User: The target is a JAB1/MPN/MOV34 metalloenzyme domain-containing protein from Thermoprotei: MIKEVVIPKVIIEIFNSLVDISNVELVGLLLGSIRYGSIYVEEIVIGENIDYSPISFRLDPHAIITTYDLAKTLNLDIVALIHSHPAPPYPSPKDLTGMRLWPIPWVIVDSITREVRVWVLEEGLVEVKLLIT

The starting design is an 89-residue minibinder: MDLDEAKKVARDAFEKLFPAASPDSLARFVDILAKHFSTVTTTHDPDTDTNTYEFKAAVGGTLFTLRLIFDDPKNTKYKILSIRSQDLQ

Predicted structure:
């Protein structure tokens, strides 16, 4: 069971900068390692949102395959998904559908307030502790 | 590829990724990263027919590795943008 996600401050700042210049929901994958129930993020990969929408996203499958290959080359894991939407940082119904298919932690950013929360869907929806370093 | 040409590839990729971004905001972001670029490498994968451009920049004790991956050898289809952050000590 994942007890926390640790994200370098600079990665959050980069994501927020890209959200500021984007007219669509921004989506990415976080690469890192898992040690003793803690996720340590080292890299963000941003793929094309093929929904082309400010209120929904769908990550290009080609970006997913390429990210998997990149993670393998760097000896990292895909440890979380990150995306933004103009709403409080809680999973939307569409997010919950995606989390059932990919039950890694989801980092959700409110693109208006910049509030960030982390969620995982196990037996039910559980918030995961976030540490920004 | 020389550094100036590589910077144009990066700027063009960011413009394609964020077509609604103001030119000034995008230019400032790219210029900050490009100010510190020390190396540019290009790798071609013949199995997937993809090109990878890798830029490294050190900003305030943090090493950024910006990675652009294109779906085709003519760099007409953008695939992913990757940014790796490592603390320098």
């Amino acid at each position: 069971m994942i007890k926390e996600v640790v994200i370098p401050k600079v990665i959050i700042e980069i994501f927020n900068s890209l959200v500021d210049i984007s007219n669509v929901e921004l989506v990415g994958l976080l690469l890192g390692s898992i040690r003793y129930g803690s996720i340590y993020v080292e890299e963000i990969v941003i793929g094309e949102n093929i929904d082309y929408s400010p209120i929904s996203f769908r990550l290009d499958p080609h970006a997913i395959i390429t990210t998997y290959d990149l993670a393998k080359t760097l000896n990292l894991d895909i440890v979380a998904l990150i995306h933004s939407h103009p709403a409080p940082p809680y999973p939307s119904p569409k997010d919950l559908t995606g989390m059932r298919l990919w039950p890694i932690p989801w980092v959700i950013v409110d693109s208006i307030t910049r509030e960030v929360r982390v969620w995982v869907l196990e037996e039910g929806l559980v918030e995961v502790k976030l540490l920004i370093t | 590829m020389d550094l100036d040409e590589a910077k144009k590839v990066a700027r063009d990729a960011f413009e394609k990724l964020f077509p609604a971004a103001s030119p000034d905001s995008l230019a400032r972001f790219v210029d900050i990263l490009a100010k510190h670029f020390s190396t540019v490498t290009t790798t071609h994968d013949p199995d997937t027919d993809t090109n990878t451009y890798e830029f490294k920049a050190a900003v305030g004790g943090t090493l950024f590795t910006l990675r652009l991956i294109f779906d085709d050898p003519k760099n007409t289809k953008y695939k992913i943008l990757s940014i790796r952050s490592q603390d320098l000590q």

How does it sit?

Expert: Structures and binding changes alike are predictions here, not measurements. The binder's fourth strand pairs with a target strand, with L81, I83 and S85 making backbone hydrogen bonds to target I46, I44 and E42. Binder I80 rests against target V45, A63 and T66, while binder R67 and R84 form salt bridges to target E43 and E42. In a binder loop, F18 and A21 meet the target helix around I21.

User: Taking this as the template, does I83F improve binding?

Expert: Yes, it is a predicted improvement and becomes the template. The ring keeps the contact with target I14 and adds V10, probably covering that hydrophobic patch more fully. The backbone bond to target I44 survives.

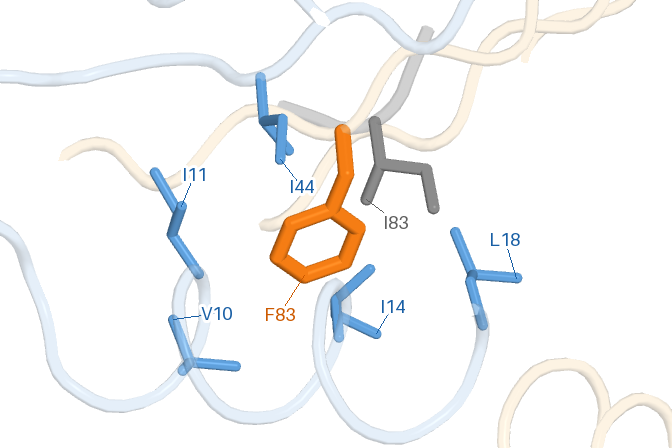
I83F near target V10, I14 and I44, with the old side chain gray, the new one orange and target residues blue. In every panel, a dashed line is a polar contact in that particular model; a bond that most other predictions lack is treated as absent in the text.

User: Is F29M a stronger binder, a weaker one, or unchanged?

Expert: No change is predicted, so F29 stays. From the binder's second helix, phenylalanine leans on target L18, whereas methionine only grazes L18 and I21. Either hydrophobic side chain seems acceptable.

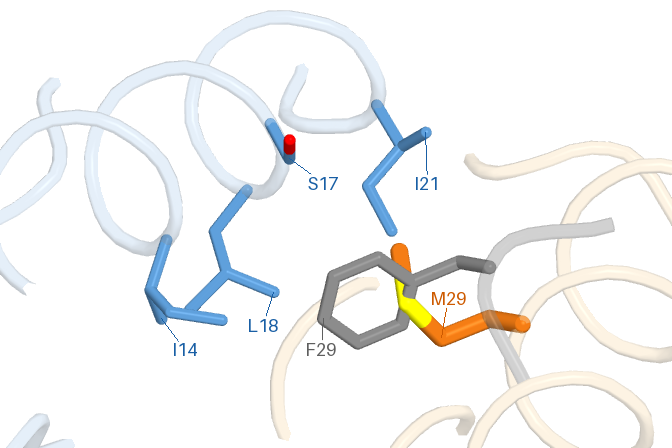
F29M beside target L18 and I21.

User: Is the effect of S82F on affinity positive, negative or null?

Expert: Strongly negative in the prediction, with no reliable pose. Serine on the pairing strand hydrogen-bonds to target E43 and lies against V45. Phenylalanine lacks the hydroxyl and may be too bulky there.

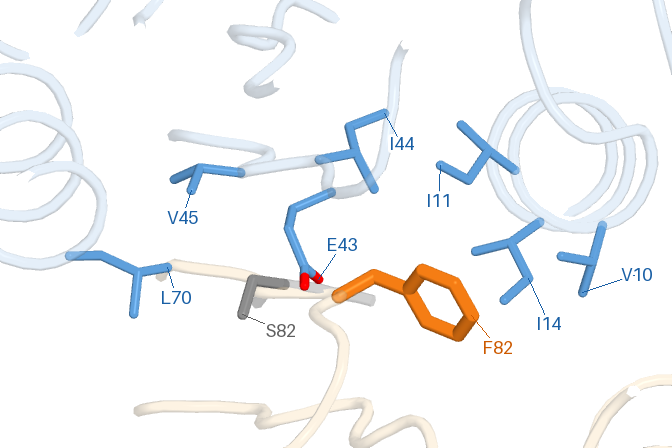
S82F with target E43, V45 and L70.

User: Which binds more tightly, the template or a design with L81S and F83V?

Expert: The template, by a wide predicted margin, and the variant has no dependable placement. Binder L81 contacts target I46, and F83 covers V10 and I14. Shrinking both probably strips hydrophobic support from the paired strands, though their effects cannot be separated.

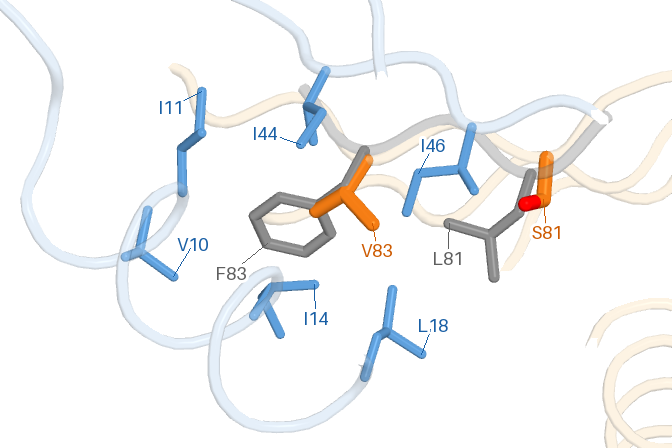
L81S and F83V with target V10, I14 and I46.

User: Would you expect R84Y to bind less well than the template?

Expert: Yes, far weaker binding is expected, with no trustworthy pose. In the template, this arginine forms salt bridges with target E42 and E43. Neutral tyrosine cannot, which suggests this acidic patch needs a positive partner.

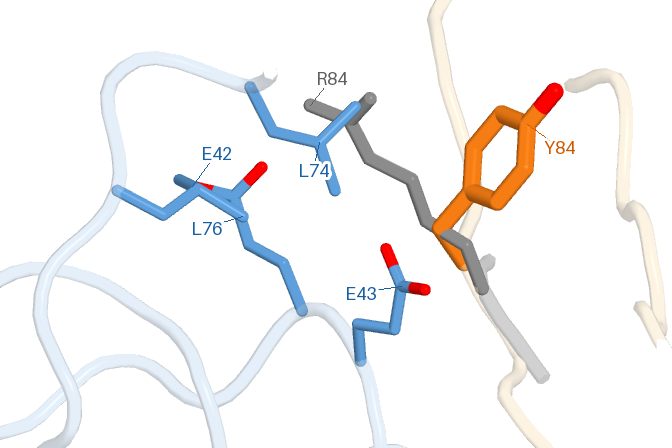
R84Y next to target E42 and E43.

User: Are F29Y and F83E together an improvement?

Expert: No, they give a large predicted regression and no settled pose. Glutamate would put a charge against hydrophobic target V10 and I14, and tyrosine adds a hydroxyl near target L18. The charge is the likelier culprit, but neither mutation appears alone.

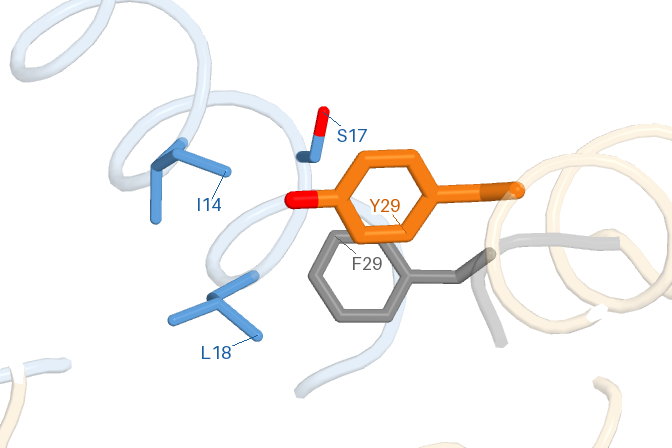
F29Y near target I14, S17 and L18, with the variant laid onto the earlier design's pose.

User: Where does K79L fall: stronger, weaker or unchanged?

Expert: It is a stronger binder in the prediction, and the new template. This fourth-strand lysine has no lasting target contact in the preceding template, and leucine merely brushes target G47 and E48. Binder I69 also loses target T66, so the contacts don't explain the gain.

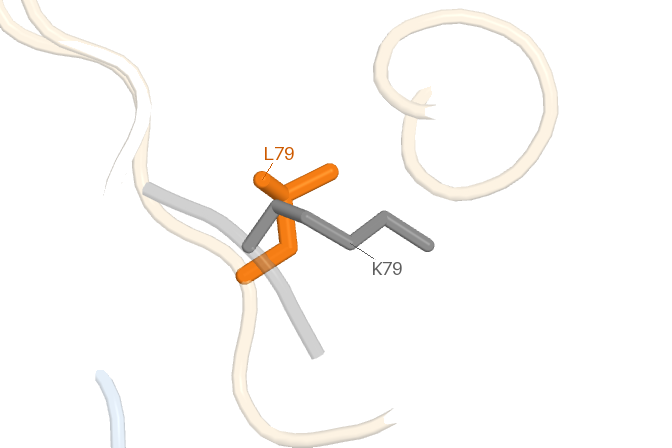
K79L, with no target residue close enough to draw.

User: What effect does Q86N have on affinity?

Expert: A strongly negative one is predicted. Glutamine, late in the pairing strand, just reaches target E42, while the shorter asparagine holds no contact. Binder R84 also stops packing against E42. Disturbing this end of the strand may matter, though the penalty is large for such small changes.

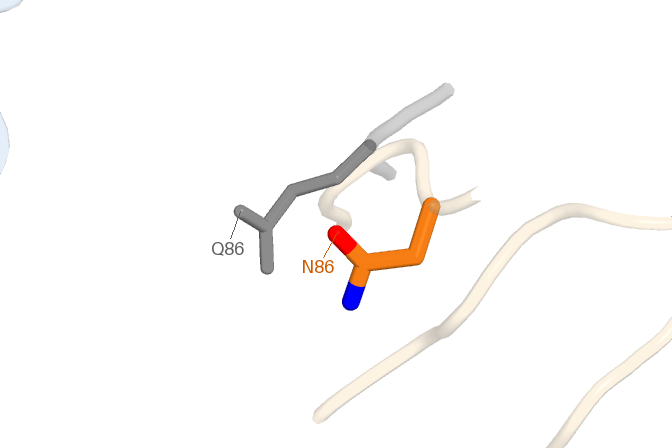
Q86N, with the old binder laid onto the new pose and no target residue near enough to draw.

User: How does a design with L26I, S82F and R84Y compare with the template?

Expert: The template is predicted to bind far more tightly, and the variant cannot be placed reliably. S82F and R84Y each hurt badly alone, and both remove polar partners of target E43. That leaves the effect of L26I unknown, at a helix position that skims target I21.

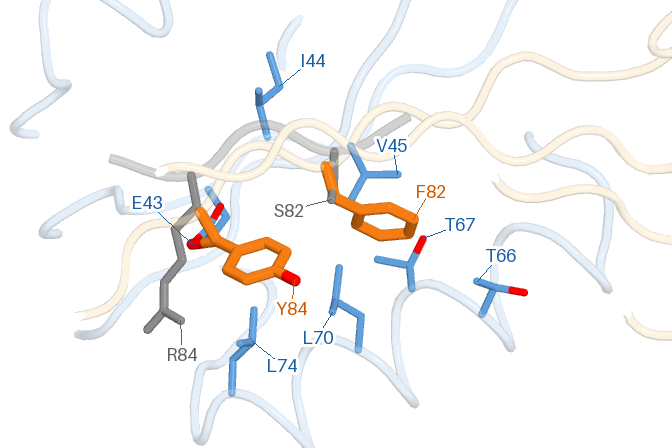
S82F and R84Y with target E43, V45, L70 and L74.

User: Should D71Y weaken binding?

Expert: Yes, weaker binding is anticipated. Aspartate on the binder's third strand hardly reaches target H62, whereas tyrosine lies against it and hydrogen-bonds to target D60. These added contacts look helpful and don't account for the loss.

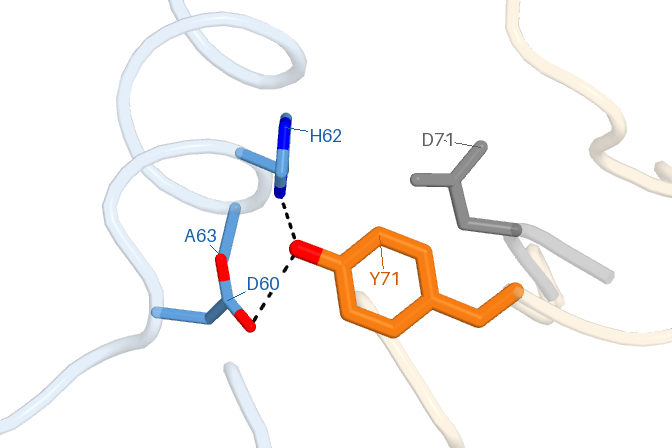
D71Y beside target D60 and H62.

User: Does I80F improve on the template?

Expert: No, a large regression is predicted. Both side chains contact target V45, A63 and T66. With the partners unchanged, the trouble may be shape, with a rigid ring fitting poorly between the target's strand and helix.

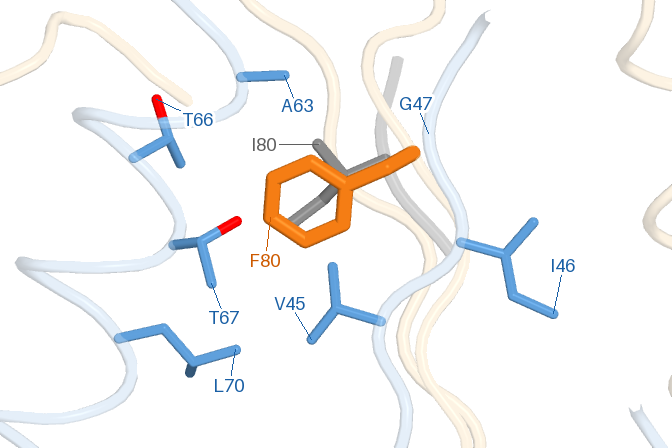
I80F among target V45, A63 and T66.

User: How would you sort S22D with S85V: stronger, weaker or unchanged?

Expert: Stronger, as predicted binding goes, and both carry forward. Valine keeps the backbone bond to target E42 and adds contacts with V10 and I11, plausibly extending the hydrophobic cover from binder F83. The loop aspartate lightly touches target I21 and N23, where serine had no stable partner. Neither mutation can take sole credit.

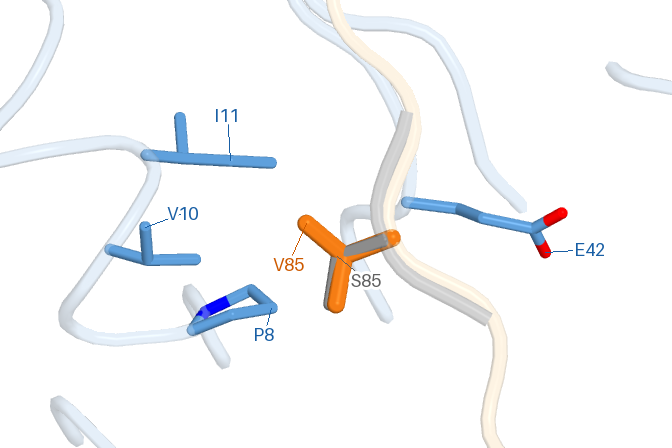
S85V with target V10, I11 and E42.

User: Is A21F positive, negative or null for affinity?

Expert: Negative, by prediction. This loop alanine sits against target I21 and S22, and phenylalanine also reaches target L18 and L26. However, binder F18 loses target L18 and S22, and binder F29 loses target I21. The new ring seems to displace its neighbors.

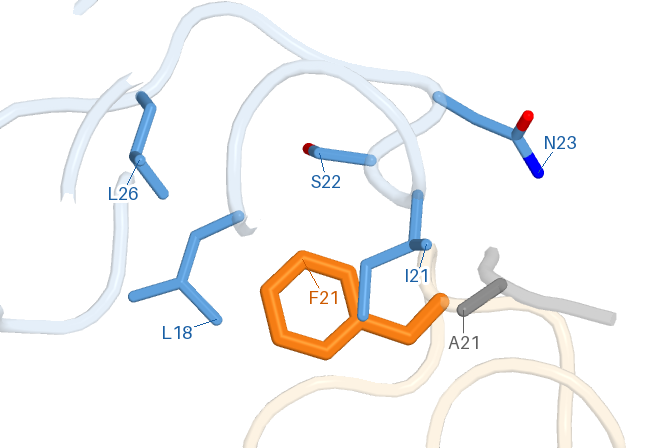
A21F with target L18, I21, S22 and L26.

User: Which is tighter, the template or a design with D49N, I80L and S82T?

Expert: The variant is predicted to be tighter and becomes the template. Leucine keeps target V45, A63 and T66. Threonine keeps the hydrogen bond to target E43 and adds L70, presumably through its methyl group. Position 49 makes no regular contact either way, though binder T48 now meets target D69. The credit cannot be divided.

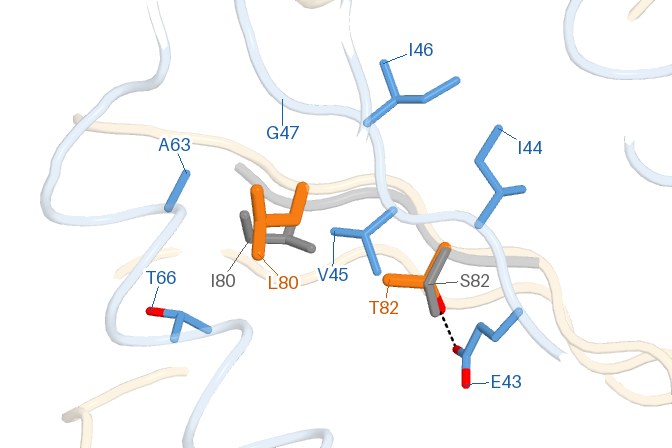
I80L and S82T with target E43, V45, A63 and T66.

User: Would you anticipate weaker binding from V40I with D71K?

Expert: Yes, weaker binding is expected. Neither strand position holds a target contact before or after, although binder T48 loses target D69. Both replacements of binder D71 occur in poorer designs, but the cause is unclear, and V40I may contribute here.

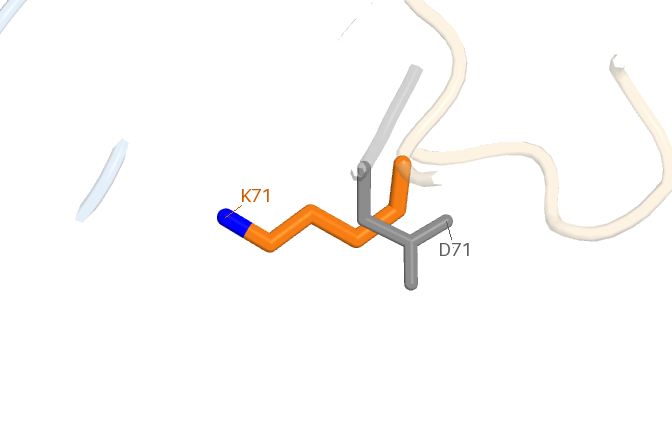
D71K, with no target residue within drawing range.

User: Is A20G an improvement?

Expert: No, it is a predicted regression. This alanine's backbone hydrogen-bonds to target N23, while glycine only glances off target S22 and N23. Binder L26 also loses target I21. Glycine's flexibility may loosen the loop, outweighing a new hydrogen bond from binder D71 to target H62.

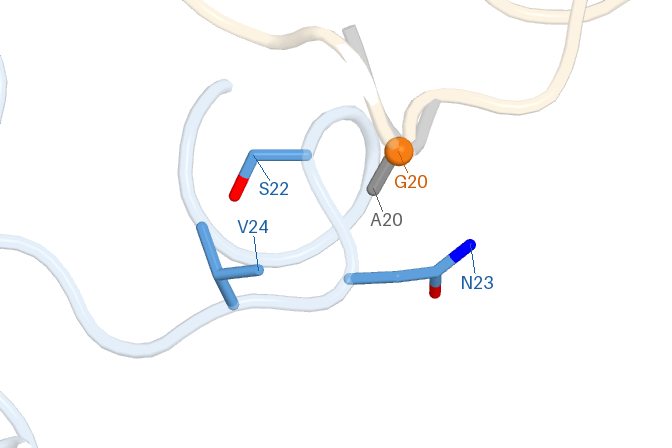
A20G near target S22, N23 and V24.

User: Which design is best overall?

Expert: The one carrying S22D, D49N, K79L, I80L, S82T, I83F and S85V, which has a confidently modelled interface and far better predicted binding than the start: MDLDEAKKVARDAFEKLFPAADPDSLARFVDILAKHFSTVTTTHDPDTNTNTYEFKAAVGGTLFTLRLIFDDPKNTKYLLLTFRVQDLQ

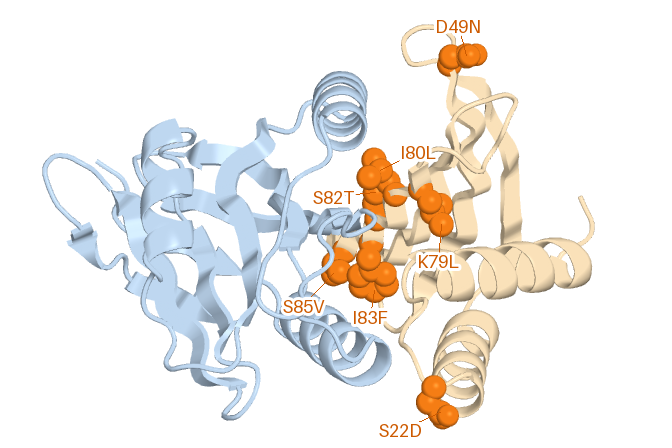
The final complex, with the target pale blue, the binder pale orange and side chains that differ from the start as orange spheres.

User: What does this target want from a binder?

Expert: The predictions favor a strand paired with target E42 to I46, with side chains matched to each face. On one face, binder F83 and V85 cover the hydrophobic V10, I11 and I14. On the other, binder 80 suits leucine or isoleucine, 82 a small hydroxyl-bearing residue for target E43, and 84 an arginine for the glutamates. Leucine at 79 and glutamine at 86 are favored for less clear reasons.

Around target L18 to N23, the favored binder keeps F18, alanines at 20 and 21, and a hydrophobic residue at 29. The predictions disfavor aromatic rings at binder 21, 71, 80, 82 and 84, glycine at 20, and probably small or charged residues at 83.